User: The target is a bacterial LysR family transcriptional regulator.

Target sequence: GYKVLKNQQKLMYLESIELYSNITKAAAHLFISQPYLSKVIKQLENELEIKLIQSQGHQTFLTYAGQRYLFYLKEIDMIERQMAKELYLIR

Starting antibody Fv, numbered sequentially along its heavy (HC) and light (LC) chains: VH: QVQLVQSGAEMKKPGSSVKVSCKASGGTFSDYRIDWVRQAPGQGLEWMGGILPFLGRTKYAEKFQGRLTITADRATNTAYMELSSLRFEDTAIYYCARIDLLGKSRGVMYYWGQGTLVTVSS VL: DIVMTQSPLSLPVTPGEPASISCRSNQSFPESDAKSGINWYLQRPGQSPQVLIYFLSKRAPGVPDRFSGSGSGTDFTLKISRVEAEDVGVYYCMQDLRLPLTFGPGTKVDIK

Predicted complex (target, then binder):
Amino acid sequence: GYKVLKNQQKLMYLESIELYSNITKAAAHLFISQPYLSKVIKQLENELEIKLIQSQGHQTFLTYAGQRYLFYLKEIDMIERQMAKELYLIR
Amino acid sequence: QVQLVQSGAEMKKPGSSVKVSCKASGGTFSDYRIDWVRQAPGQGLEWMGGILPFLGRTKYAEKFQGRLTITADRATNTAYMELSSLRFEDTAIYYCARIDLLGKSRGVMYYWGQGTLVTVSS
Amino acid sequence: DIVMTQSPLSLPVTPGEPASISCRSNQSFPESDAKSGINWYLQRPGQSPQVLIYFLSKRAPGVPDRFSGSGSGTDFTLKISRVEAEDVGVYYCMQDLRLPLTFGPGTKVDIK
């Protein structure tokens, strides 16, 4: 079975797909199988009711929605890191 | 600027184990992968495996499965490899390399440690 | 495992002349996979490897434009348009499409 994805996992999965434009290579670099990565992205798309990736031949791209979702995942990550840094400095 | 600094050379006997460290300075330990690549004397490069610390994932080349353990300590930005049941043919320079998943030079082994010579002899 | 081979294994050069190194795989790469999965590294004497080319043809930061990569299918090429003295070392092609990552045996480029 699959675990519910944390935002960090979503960020790394979508970023790797954007970076490599190749889901097989993205999966290899994430140390997972390509069928697993594809399945996890499909489940995320179903939960959000929107397509996040699209394929053209052997290339895989983020859709516009996927790019925006990735953008917000990065913003969330940045805010969480800034929060952790500030709390560390307060102590 | 990211810099990877590895622990010093090791002299080991057959059947023993070696643990090599790879400490990163600069950047965060999250959002990147650390791979280990070795080079036997006069030979080419051989990928051994790697670790994605934030995702908690490791992968080993089948050749090393069962003898190789790769770990990371996120508090100290240090990755480790431990190779057990050493043989004469494990004599090599062991490199760590970092693959950033974010940023301009992402997706490649751009940063390399200086290498650690491990010599296995009786 | 994807096996990478290289030709020639030793390449004596004269500074100012072009050089070309061939890399071949035992499995065909579809065009997009080749673009994503073929890389070139240089190891200068006494140094750690450094990436020169990734994504088949993209130069790493700081790599001069005299280095270029190309290829498709099973055949890939690194070209140096005008060899310089600092280009001596061993050149490795590498595939990172599928695990385990595999390197070619290396081509030693040396000054005549």
């Amino acid at each position: 079975g699959y675990k519910v994805l944390k935002n960090q996992q979503k960020l790394m999965y979508l970023e790797s797909i954007e970076l490599y434009s190749n889901i097989t290579k993205a999966a290899a670099h994430l140390f997972i199988s390509q069928p697993y990565l594809s399945k996890v992205i499909k489940q995320l798309e179903n939960e959000l009711e929107i397509k996040l990736i699209q394929s053209q031949g052997h290339q895989t791209f983020l859709t516009y929605a996927g790019q925006r979702y990735l953008f917000y995942l990065k913003e969330i990550d940045m805010i969480e890191r800034q929060m952790a840094k500030e709390l560390y400095l307060i102590r | 600027q990211v810099q990877l600094v590895q622990s010093g050379a090791e002299m080991k006997k057959p059947g023993s184990s070696v643990k090599v460290s790879c400490k990163a300075s600069g950047g965060t330990f999250s959002d990147y992968r650390i791979d280990w690549v070795r080079q036997a004397p006069g030979q080419g490069l051989e990928w051994m495996g790697g670790i994605l610390p934030f995702l908690g994932r490791t992968k080993y080349a089948e050749k090393f499965q069962g003898r190789l353990t790769i770990t990371a300590d996120r508090a100290t930005n240090t990755a480790y490899m431990e190779l057990s049941s050493l043989r004469f043919e494990d004599t090599a320079i062991y490199y760590c390399a970092r693959i950033d998943l974010l940023g301009k030079s992402r997706g490649v082994m751009y940063y390399w440690g200086q290498g650690t010579l491990v010599t296995v002899s009786s | 495992d994807i096996v990478m081979t290289q030709s020639p294994l030793s390449l004596p050069v004269t500074p100012g002349e072009p050089a070309s190194i061939s890399c071949r795989s035992n499995q065909s790469f579809p065009e997009s996979d080749a673009k994503s999965g073929i890389n070139w590294y240089l190891q200068r004497p006494g140094q750690s490897p450094q990436v020169l080319i990734y994504f088949l043809s993209k130069r790493a930061p700081g790599v001069p434009d005299r280095f270029s990569g190309s290829g498709s299918g099973t055949d890939f090429t690194l070209k140096i348009s005008r060899v310089e003295a600092e280009d001596v070392g061993v050149y490795y092609c590498m595939q990172d499409l599928r695990l385990p990552l595999t390197f070619g045996p290396g081509t030693k480029v040396d000054i005549k």

Reply: All structures here are modeled, so every binding effect is a prediction, not a measurement.

User: HC Thr28 hydrogen-bonds to target Arg81, and HC Phe54 rests against Gln8. LC Ser32 meets target His58 and Gln59, and LC Ser36's backbone bonds to Lys25. Can HC T28D + HC F54H + LC S32N + LC S36G out-bind the starting design?

Reply: No, the prediction is a tie, so the start remains the baseline. HC Asp28 only grazes target Arg81 and LC Asn32 has no steady partner, while HC His54 and LC Gly36 keep the old contacts. A new bond from LC Glu31 to target Asn22 may offset the losses.

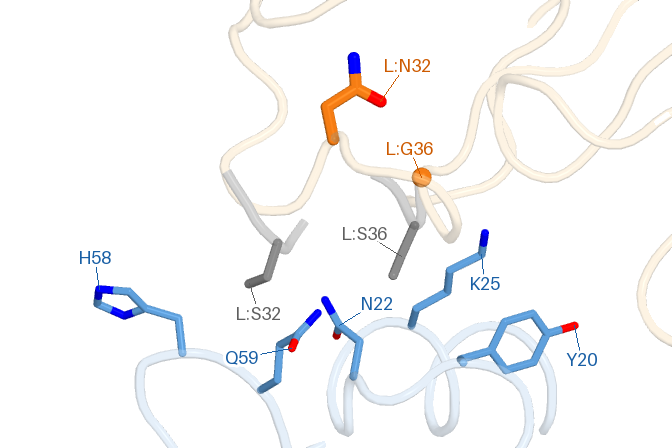
LC S36G and LC S32N near target Lys25, His58 and Gln59, with old side chains gray, new ones orange and target residues blue. Only one of the repeated predictions is pictured each time, with dashes for its possible hydrogen bonds; the description keeps to bonds found in a majority of the models.

User: HC Arg57 lies against target Tyr13 and Ile32, hydrogen-bonding to Tyr13 and the Leu30 backbone. True or false: HC R57Q would boost predicted affinity.

Reply: True, predicted affinity goes up, and this becomes the baseline. HC Gln57 settles against target Phe31 and bonds to its backbone. A shorter, neutral side chain may suit this hydrophobic loop better.

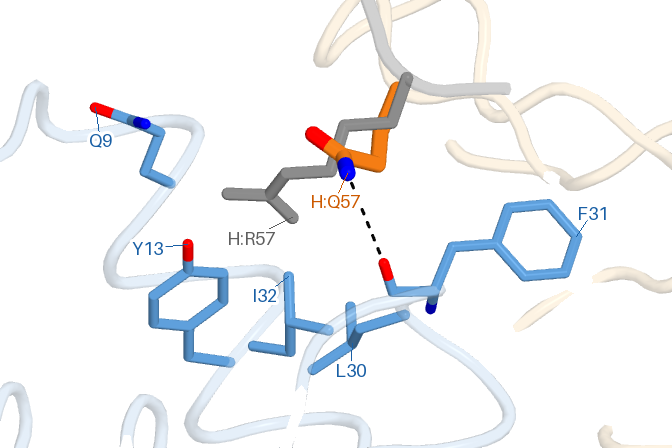
HC R57Q with target Tyr13, Leu30, Phe31 and Ile32.

User: HC Arg33 contacts target His29 and Phe31 and bonds to the His29 backbone. HC Phe29, HC Gly50 and LC Gly37 skim target Arg81, Phe31 and Lys25, respectively. Is HC F29Y + HC R33A + HC G50L + LC G37D predicted to be a gain-of-affinity combination?

Reply: No, it sharply reduces predicted affinity and yields no reliable binding arrangement. Losing the arginine or crowding the glycine sites could be responsible.

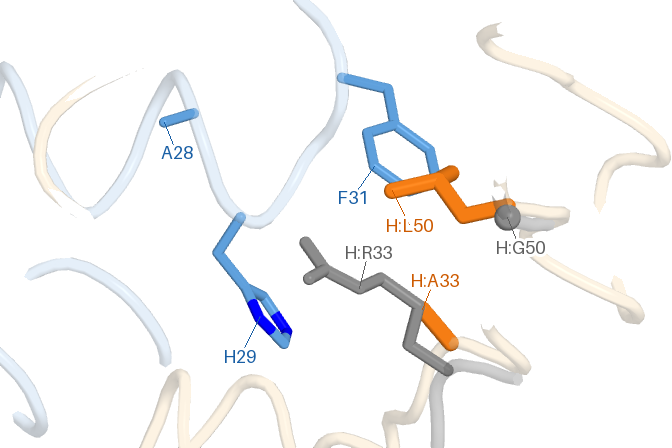
HC R33A and HC G50L, overlaid on the baseline's pose, near target Ala28, His29 and Phe31.

User: HC Phe29 brushes target Arg81, and HC Leu55 covers Gln9 and Met12. The HC Gly107 backbone bonds to target Tyr20, and LC Asp33 to Asn22. Is HC F29L + HC L55Y + HC G107D + LC D33A predicted to bind less well than the baseline?

Reply: Yes, much weaker binding is predicted. The model cannot place this variant with confidence, so the cause stays unclear.

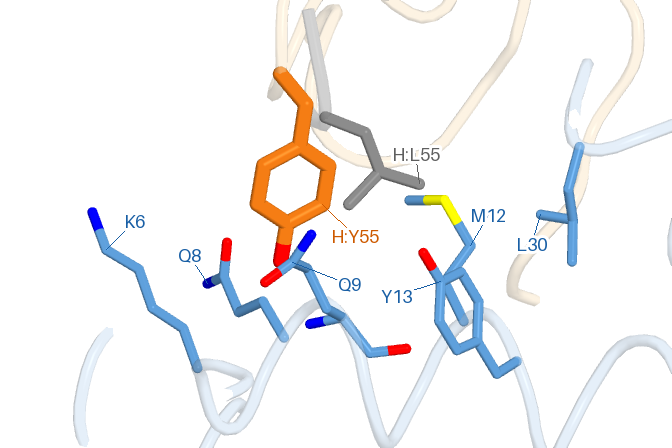
HC L55Y near target Gln9, Met12 and Tyr13.

User: HC Asp31 bonds to target Gln8, touches Met12 and forms a salt bridge with Arg81. HC Gly50 skims target Phe31, HC Leu52 meets Leu30 and Phe31, and LC Leu97 meets Lys25. What happens with HC D31Q + HC G50T + HC L52I + LC L97Y?

Reply: Binding is predicted to drop steeply, and the pose is uncertain. Glutamine cannot keep the salt bridge, and branched residues may fit poorly beside target Phe31, but neither effect is isolated.

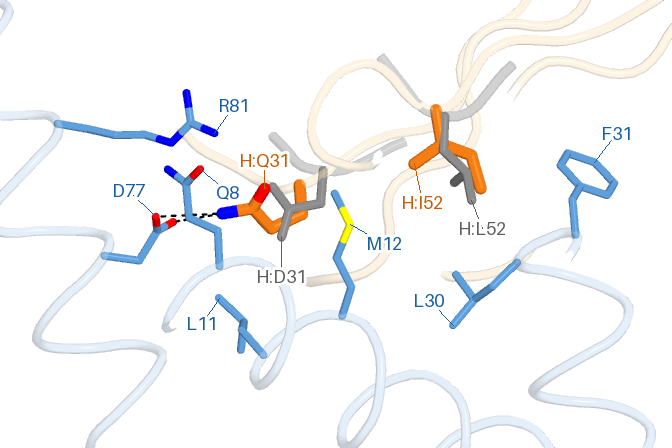
HC D31Q and HC L52I near target Gln8, Leu30, Phe31 and Arg81.

User: LC Ser36 now touches target Asn22 and Lys25, bonding to the Tyr20 backbone and, through its own backbone, to Lys25. Can LC S36G alone out-bind the baseline?

Reply: No, it is predicted to fall short. LC Gly36 only brushes target Tyr20, and HC Gln57 loses its hold on Phe31. Serine may steady this loop, although the first step, with other mutations and a different baseline, tolerated glycine.

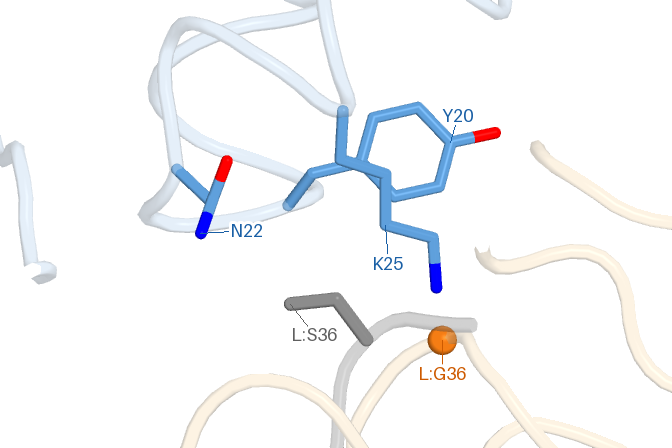
LC S36G with target Tyr20, Asn22 and Lys25.

User: HC Arg33 holds target His29 and Phe31, HC Gly50 grazes Phe31, HC Lys59 lies against it, and HC Arg106 meets Leu19. True or false: HC R33S + HC G50S + HC K59R + HC R106Q would boost predicted affinity.

Reply: False; predicted affinity falls a long way, with no dependable pose. Disturbing several neighbors of target Phe31 at once may be too much.

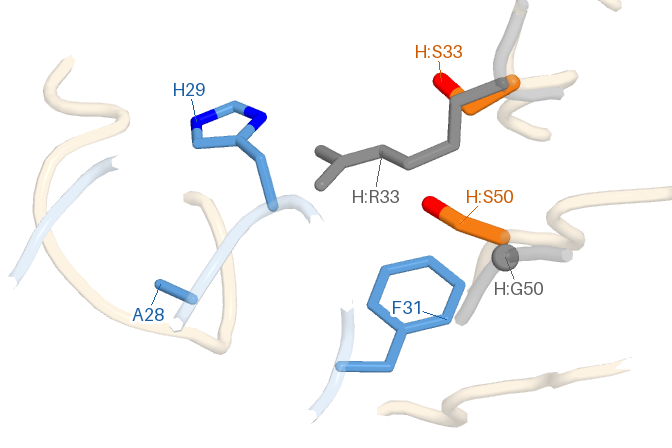
HC R33S and HC G50S near target Ala28, His29 and Phe31.

User: HC Leu52 touches target Leu30 and Phe31, HC Leu55 touches Gln9 and Met12, HC Lys59 touches Phe31, and HC Leu102 touches Glu15. Does HC L52F + HC L55F + HC K59W + HC L102K gain predicted affinity?

Reply: No, predicted affinity is essentially unchanged, so the baseline stays. HC Phe55 and HC Trp59 keep the old partners, HC Phe52 trades target Phe31 for Met12, and HC Lys102 hardly reaches Glu15. This largely nonpolar patch seems to accept rings without a net benefit.

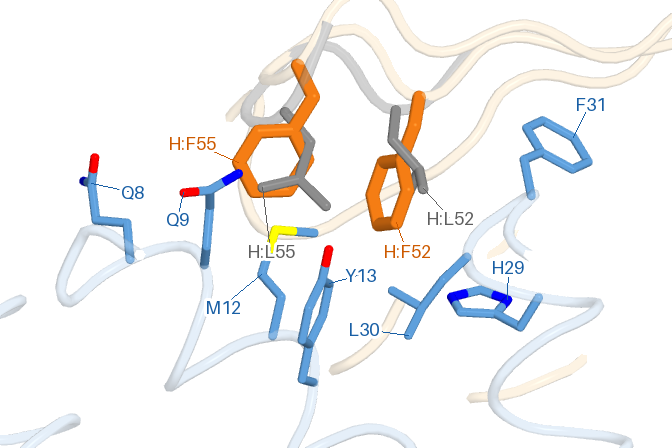
HC L55F and HC L52F with target Gln9, Met12, Leu30 and Phe31.

User: HC Ser30 skims target Arg81, HC Arg33 holds His29 and Phe31, HC Leu52 meets Leu30 and Phe31, and HC Arg106 meets Leu19. Is HC S30Y + HC R33Q + HC L52T + HC R106S expected to bind less well?

Reply: Yes, far weaker binding is predicted, and no convincing complex emerges. Shorter polar residues might leave target Leu30 and Phe31 poorly covered.

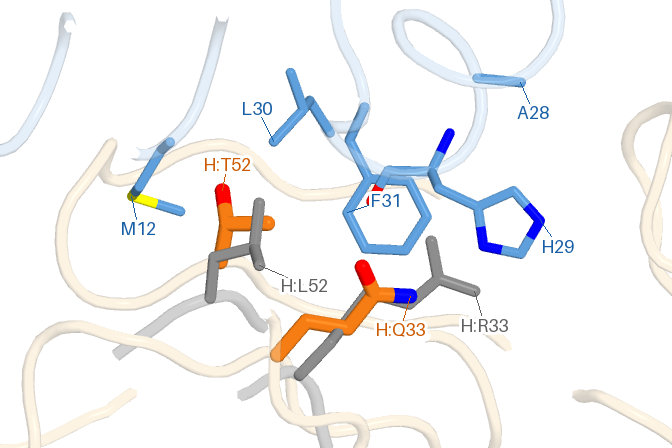
HC L52T and HC R33Q near target His29, Leu30 and Phe31.

User: HC Phe29 grazes target Arg81, HC Leu55 covers Gln9 and Met12, HC Ile99 touches His29, and LC Asp33 bonds to Asn22. What happens with HC F29W + HC L55K + HC I99V + LC D33S?

Reply: Modeled binding goes down sharply, and the placement is unresolved. A charge beside nonpolar target Met12 is one possible cause.

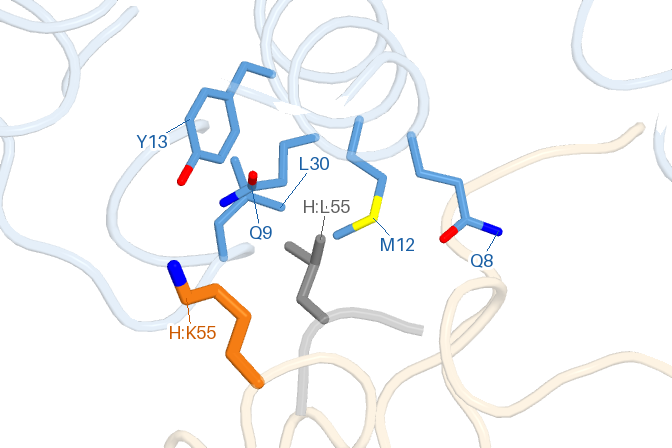
HC L55K near target Gln9, Met12 and Leu30.

User: HC Asp31 engages target Gln8, Met12 and Arg81, and HC Arg33 holds His29 and Phe31. HC Leu101 touches target Met12, Glu15 and His29, and HC Arg106 touches Leu19. Can HC D31W + HC R33M + HC L101S + HC R106F out-bind the baseline?

Reply: No, it falls far short in the prediction. HC Trp31 reaches target Leu11, Met12 and Lys74 but forms no salt bridge. HC Met33 keeps the packing without the hydrogen bond, while HC Ser101 and HC Phe106 make only glancing contact. Those losses probably outweigh the ring's added surface.

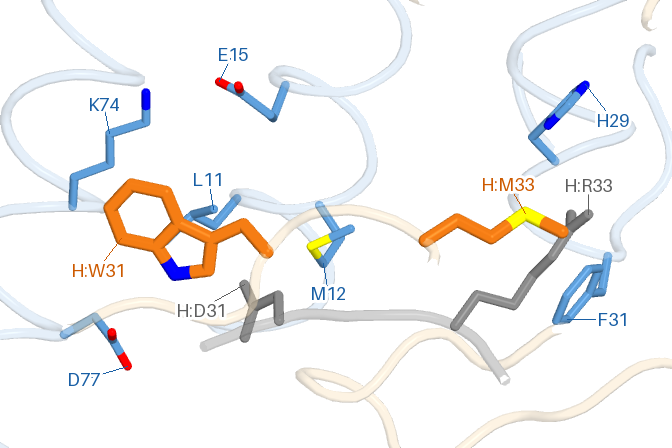
HC D31W and HC R33M with target Leu11, Met12, His29, Phe31 and Lys74.

User: HC Leu52 sits against target Leu30 and Phe31. True or false: HC L52Y would boost predicted affinity.

Reply: False; modeled affinity goes down. HC Tyr52 shifts from target Phe31 toward Met12, and the bonds from HC Asp31 to Gln8 and HC Gln57 to Phe31 disappear. Phenylalanine shifted similarly in a combination that tied, so the hydroxyl or the missing companion mutations may explain the difference.

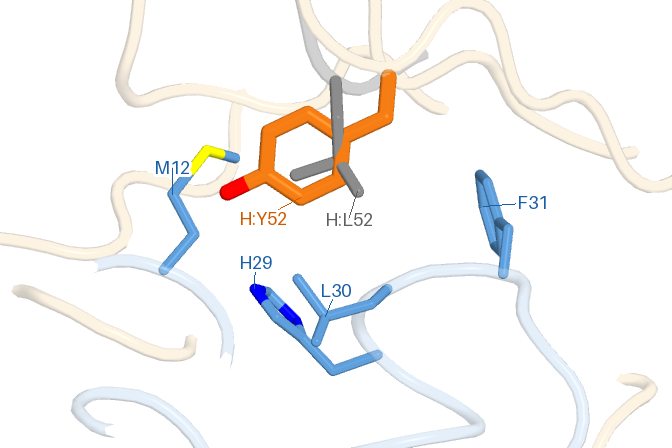
HC L52Y with target Met12, Leu30 and Phe31.

User: HC Arg33 holds target His29 and Phe31, HC Leu55 covers Gln9 and Met12, HC Lys59 meets Phe31, and HC Leu102 meets Glu15. Does HC R33L + HC L55G + HC K59A + HC L102I gain predicted affinity?

Reply: No, predicted affinity is greatly reduced, with no trustworthy pose. Trimming these side chains plausibly uncovers target Met12 and Phe31.

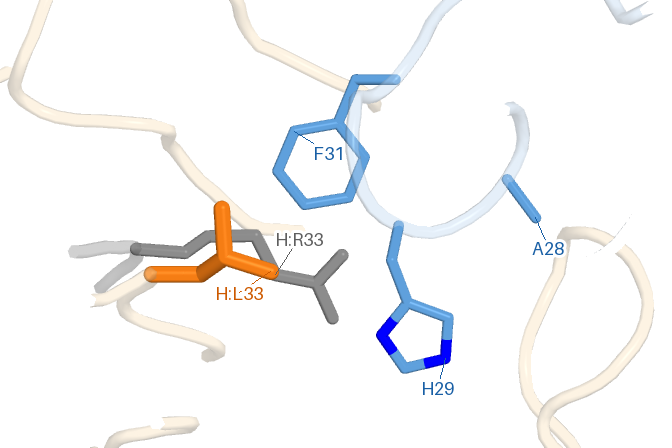
HC R33L near target Ala28, His29 and Phe31.

User: HC Phe29 and HC Ser30 skim target Arg81, HC Asp31 engages Gln8, Met12 and Arg81, and LC Asp33 bonds to Asn22. Is HC F29L + HC S30D + HC D31Y + LC D33E predicted to bind less well than the baseline?

Reply: No; much better binding is predicted, and this becomes the baseline. HC Asp30 takes over the salt bridge to target Arg81, while HC Tyr31 lies against Leu11, Met12 and Asp77 and hydrogen-bonds to Asp77. HC Leu29 and LC Glu33 make little or no contact. Adding a ring while keeping the charge pair may explain the gain, though no mutation is isolated.

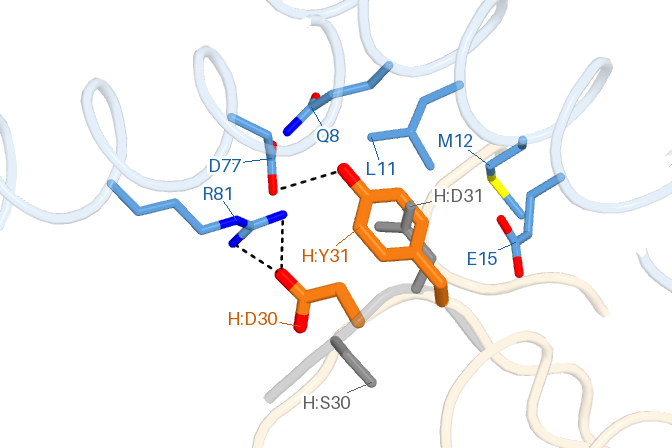
HC D31Y and HC S30D with target Leu11, Met12, Asp77 and Arg81.

User: LC Gly37 only brushes target Lys25. What happens with LC G37S?

Reply: Predicted binding stays put, as does the baseline. LC Ser37 bonds to target Lys25, but losses elsewhere, including HC Ile99's contact with His29, may cancel the benefit.

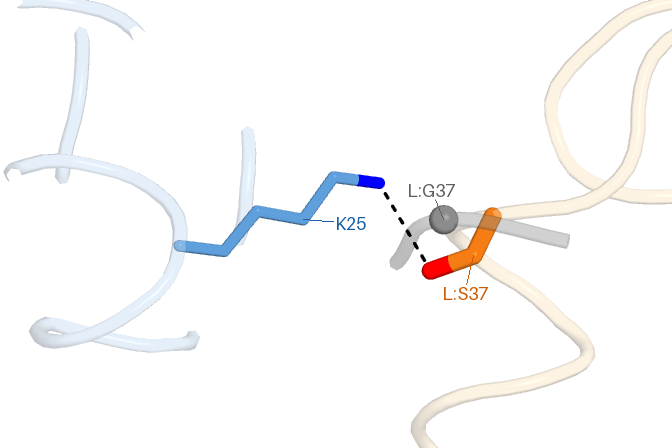
LC G37S with target Lys25.

User: HC Arg106 now forms a salt bridge with target Glu15 and leans on Leu19. Can HC R106P out-bind the baseline?

Reply: No, it ties in the prediction and is not kept. HC Pro106 has no lasting contact, while the HC Gly107 backbone regains its bond to target Tyr20. The salt bridge appears dispensable.

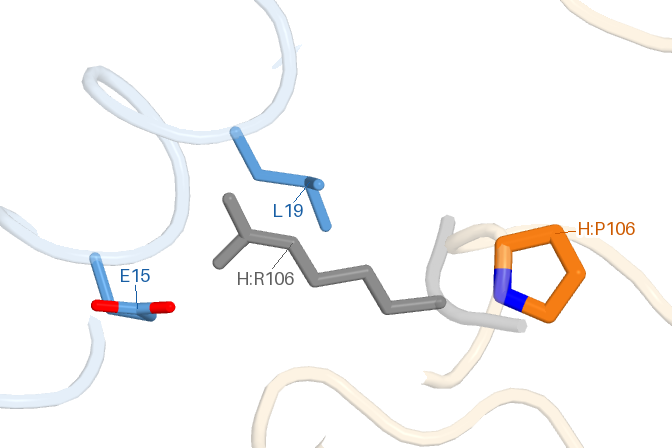
HC R106P with target Glu15 and Leu19.

User: From the same arginine, with its contacts to target Glu15 and Leu19, true or false: HC R106T would boost predicted affinity.

Reply: False; predicted affinity goes down. Like proline, threonine loses both contacts and restores the bond to target Tyr20, so the missing salt bridge alone cannot explain this. Proline may hold the loop in a better shape, and here LC Phe55 also loses target Leu19.

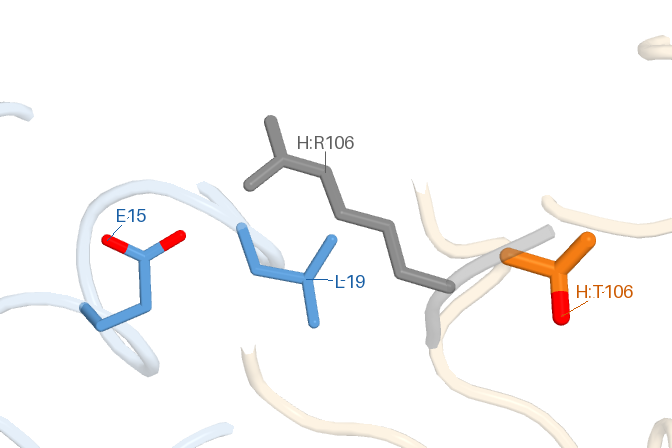
HC R106T with target Glu15 and Leu19.

User: Which design comes out best, and what does this target want?

Reply: The best carries HC F29L + HC S30D + HC D31Y + HC R57Q + LC D33E. It is predicted to bind far better than the start, with a confidently modeled interface.

Final sequence: VH: QVQLVQSGAEMKKPGSSVKVSCKASGGTLDYYRIDWVRQAPGQGLEWMGGILPFLGQTKYAEKFQGRLTITADRATNTAYMELSSLRFEDTAIYYCARIDLLGKSRGVMYYWGQGTLVTVSS VL: DIVMTQSPLSLPVTPGEPASISCRSNQSFPESEAKSGINWYLQRPGQSPQVLIYFLSKRAPGVPDRFSGSGSGTDFTLKISRVEAEDVGVYYCMQDLRLPLTFGPGTKVDIK

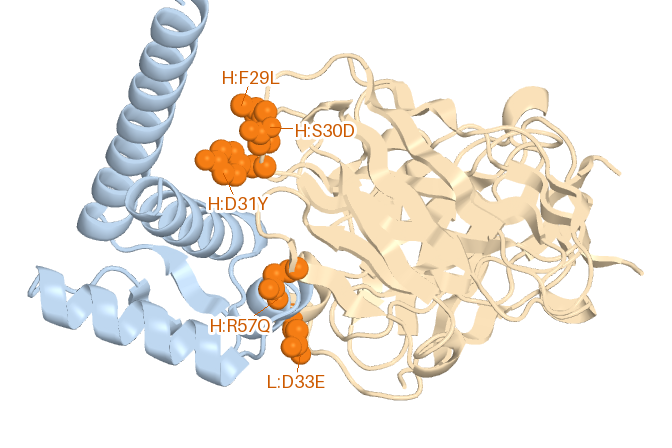
The final complex, with the target pale blue, the binder pale orange and side chains that differ from the start as orange spheres.

The predictions favor an acid at HC 30 facing target Arg81, together with a tyrosine at HC 31 that covers Leu11 and Met12 and bonds to Asp77. Around target His29, Leu30 and Phe31, they favor arginine at HC 33, leucine at HC 52 and neutral glutamine at HC 57. Nonpolar HC Leu55 and HC Leu101 cover target Met12, while LC Ser36 and LC Asp96 hold Lys25.

They disfavor tyrosine at HC 52, threonine at HC 106 and, on its own, glycine at LC 36. Every variant replacing HC Arg33 or HC Gly50 fares far worse, though always alongside other mutations, so the predictions favor leaving both alone.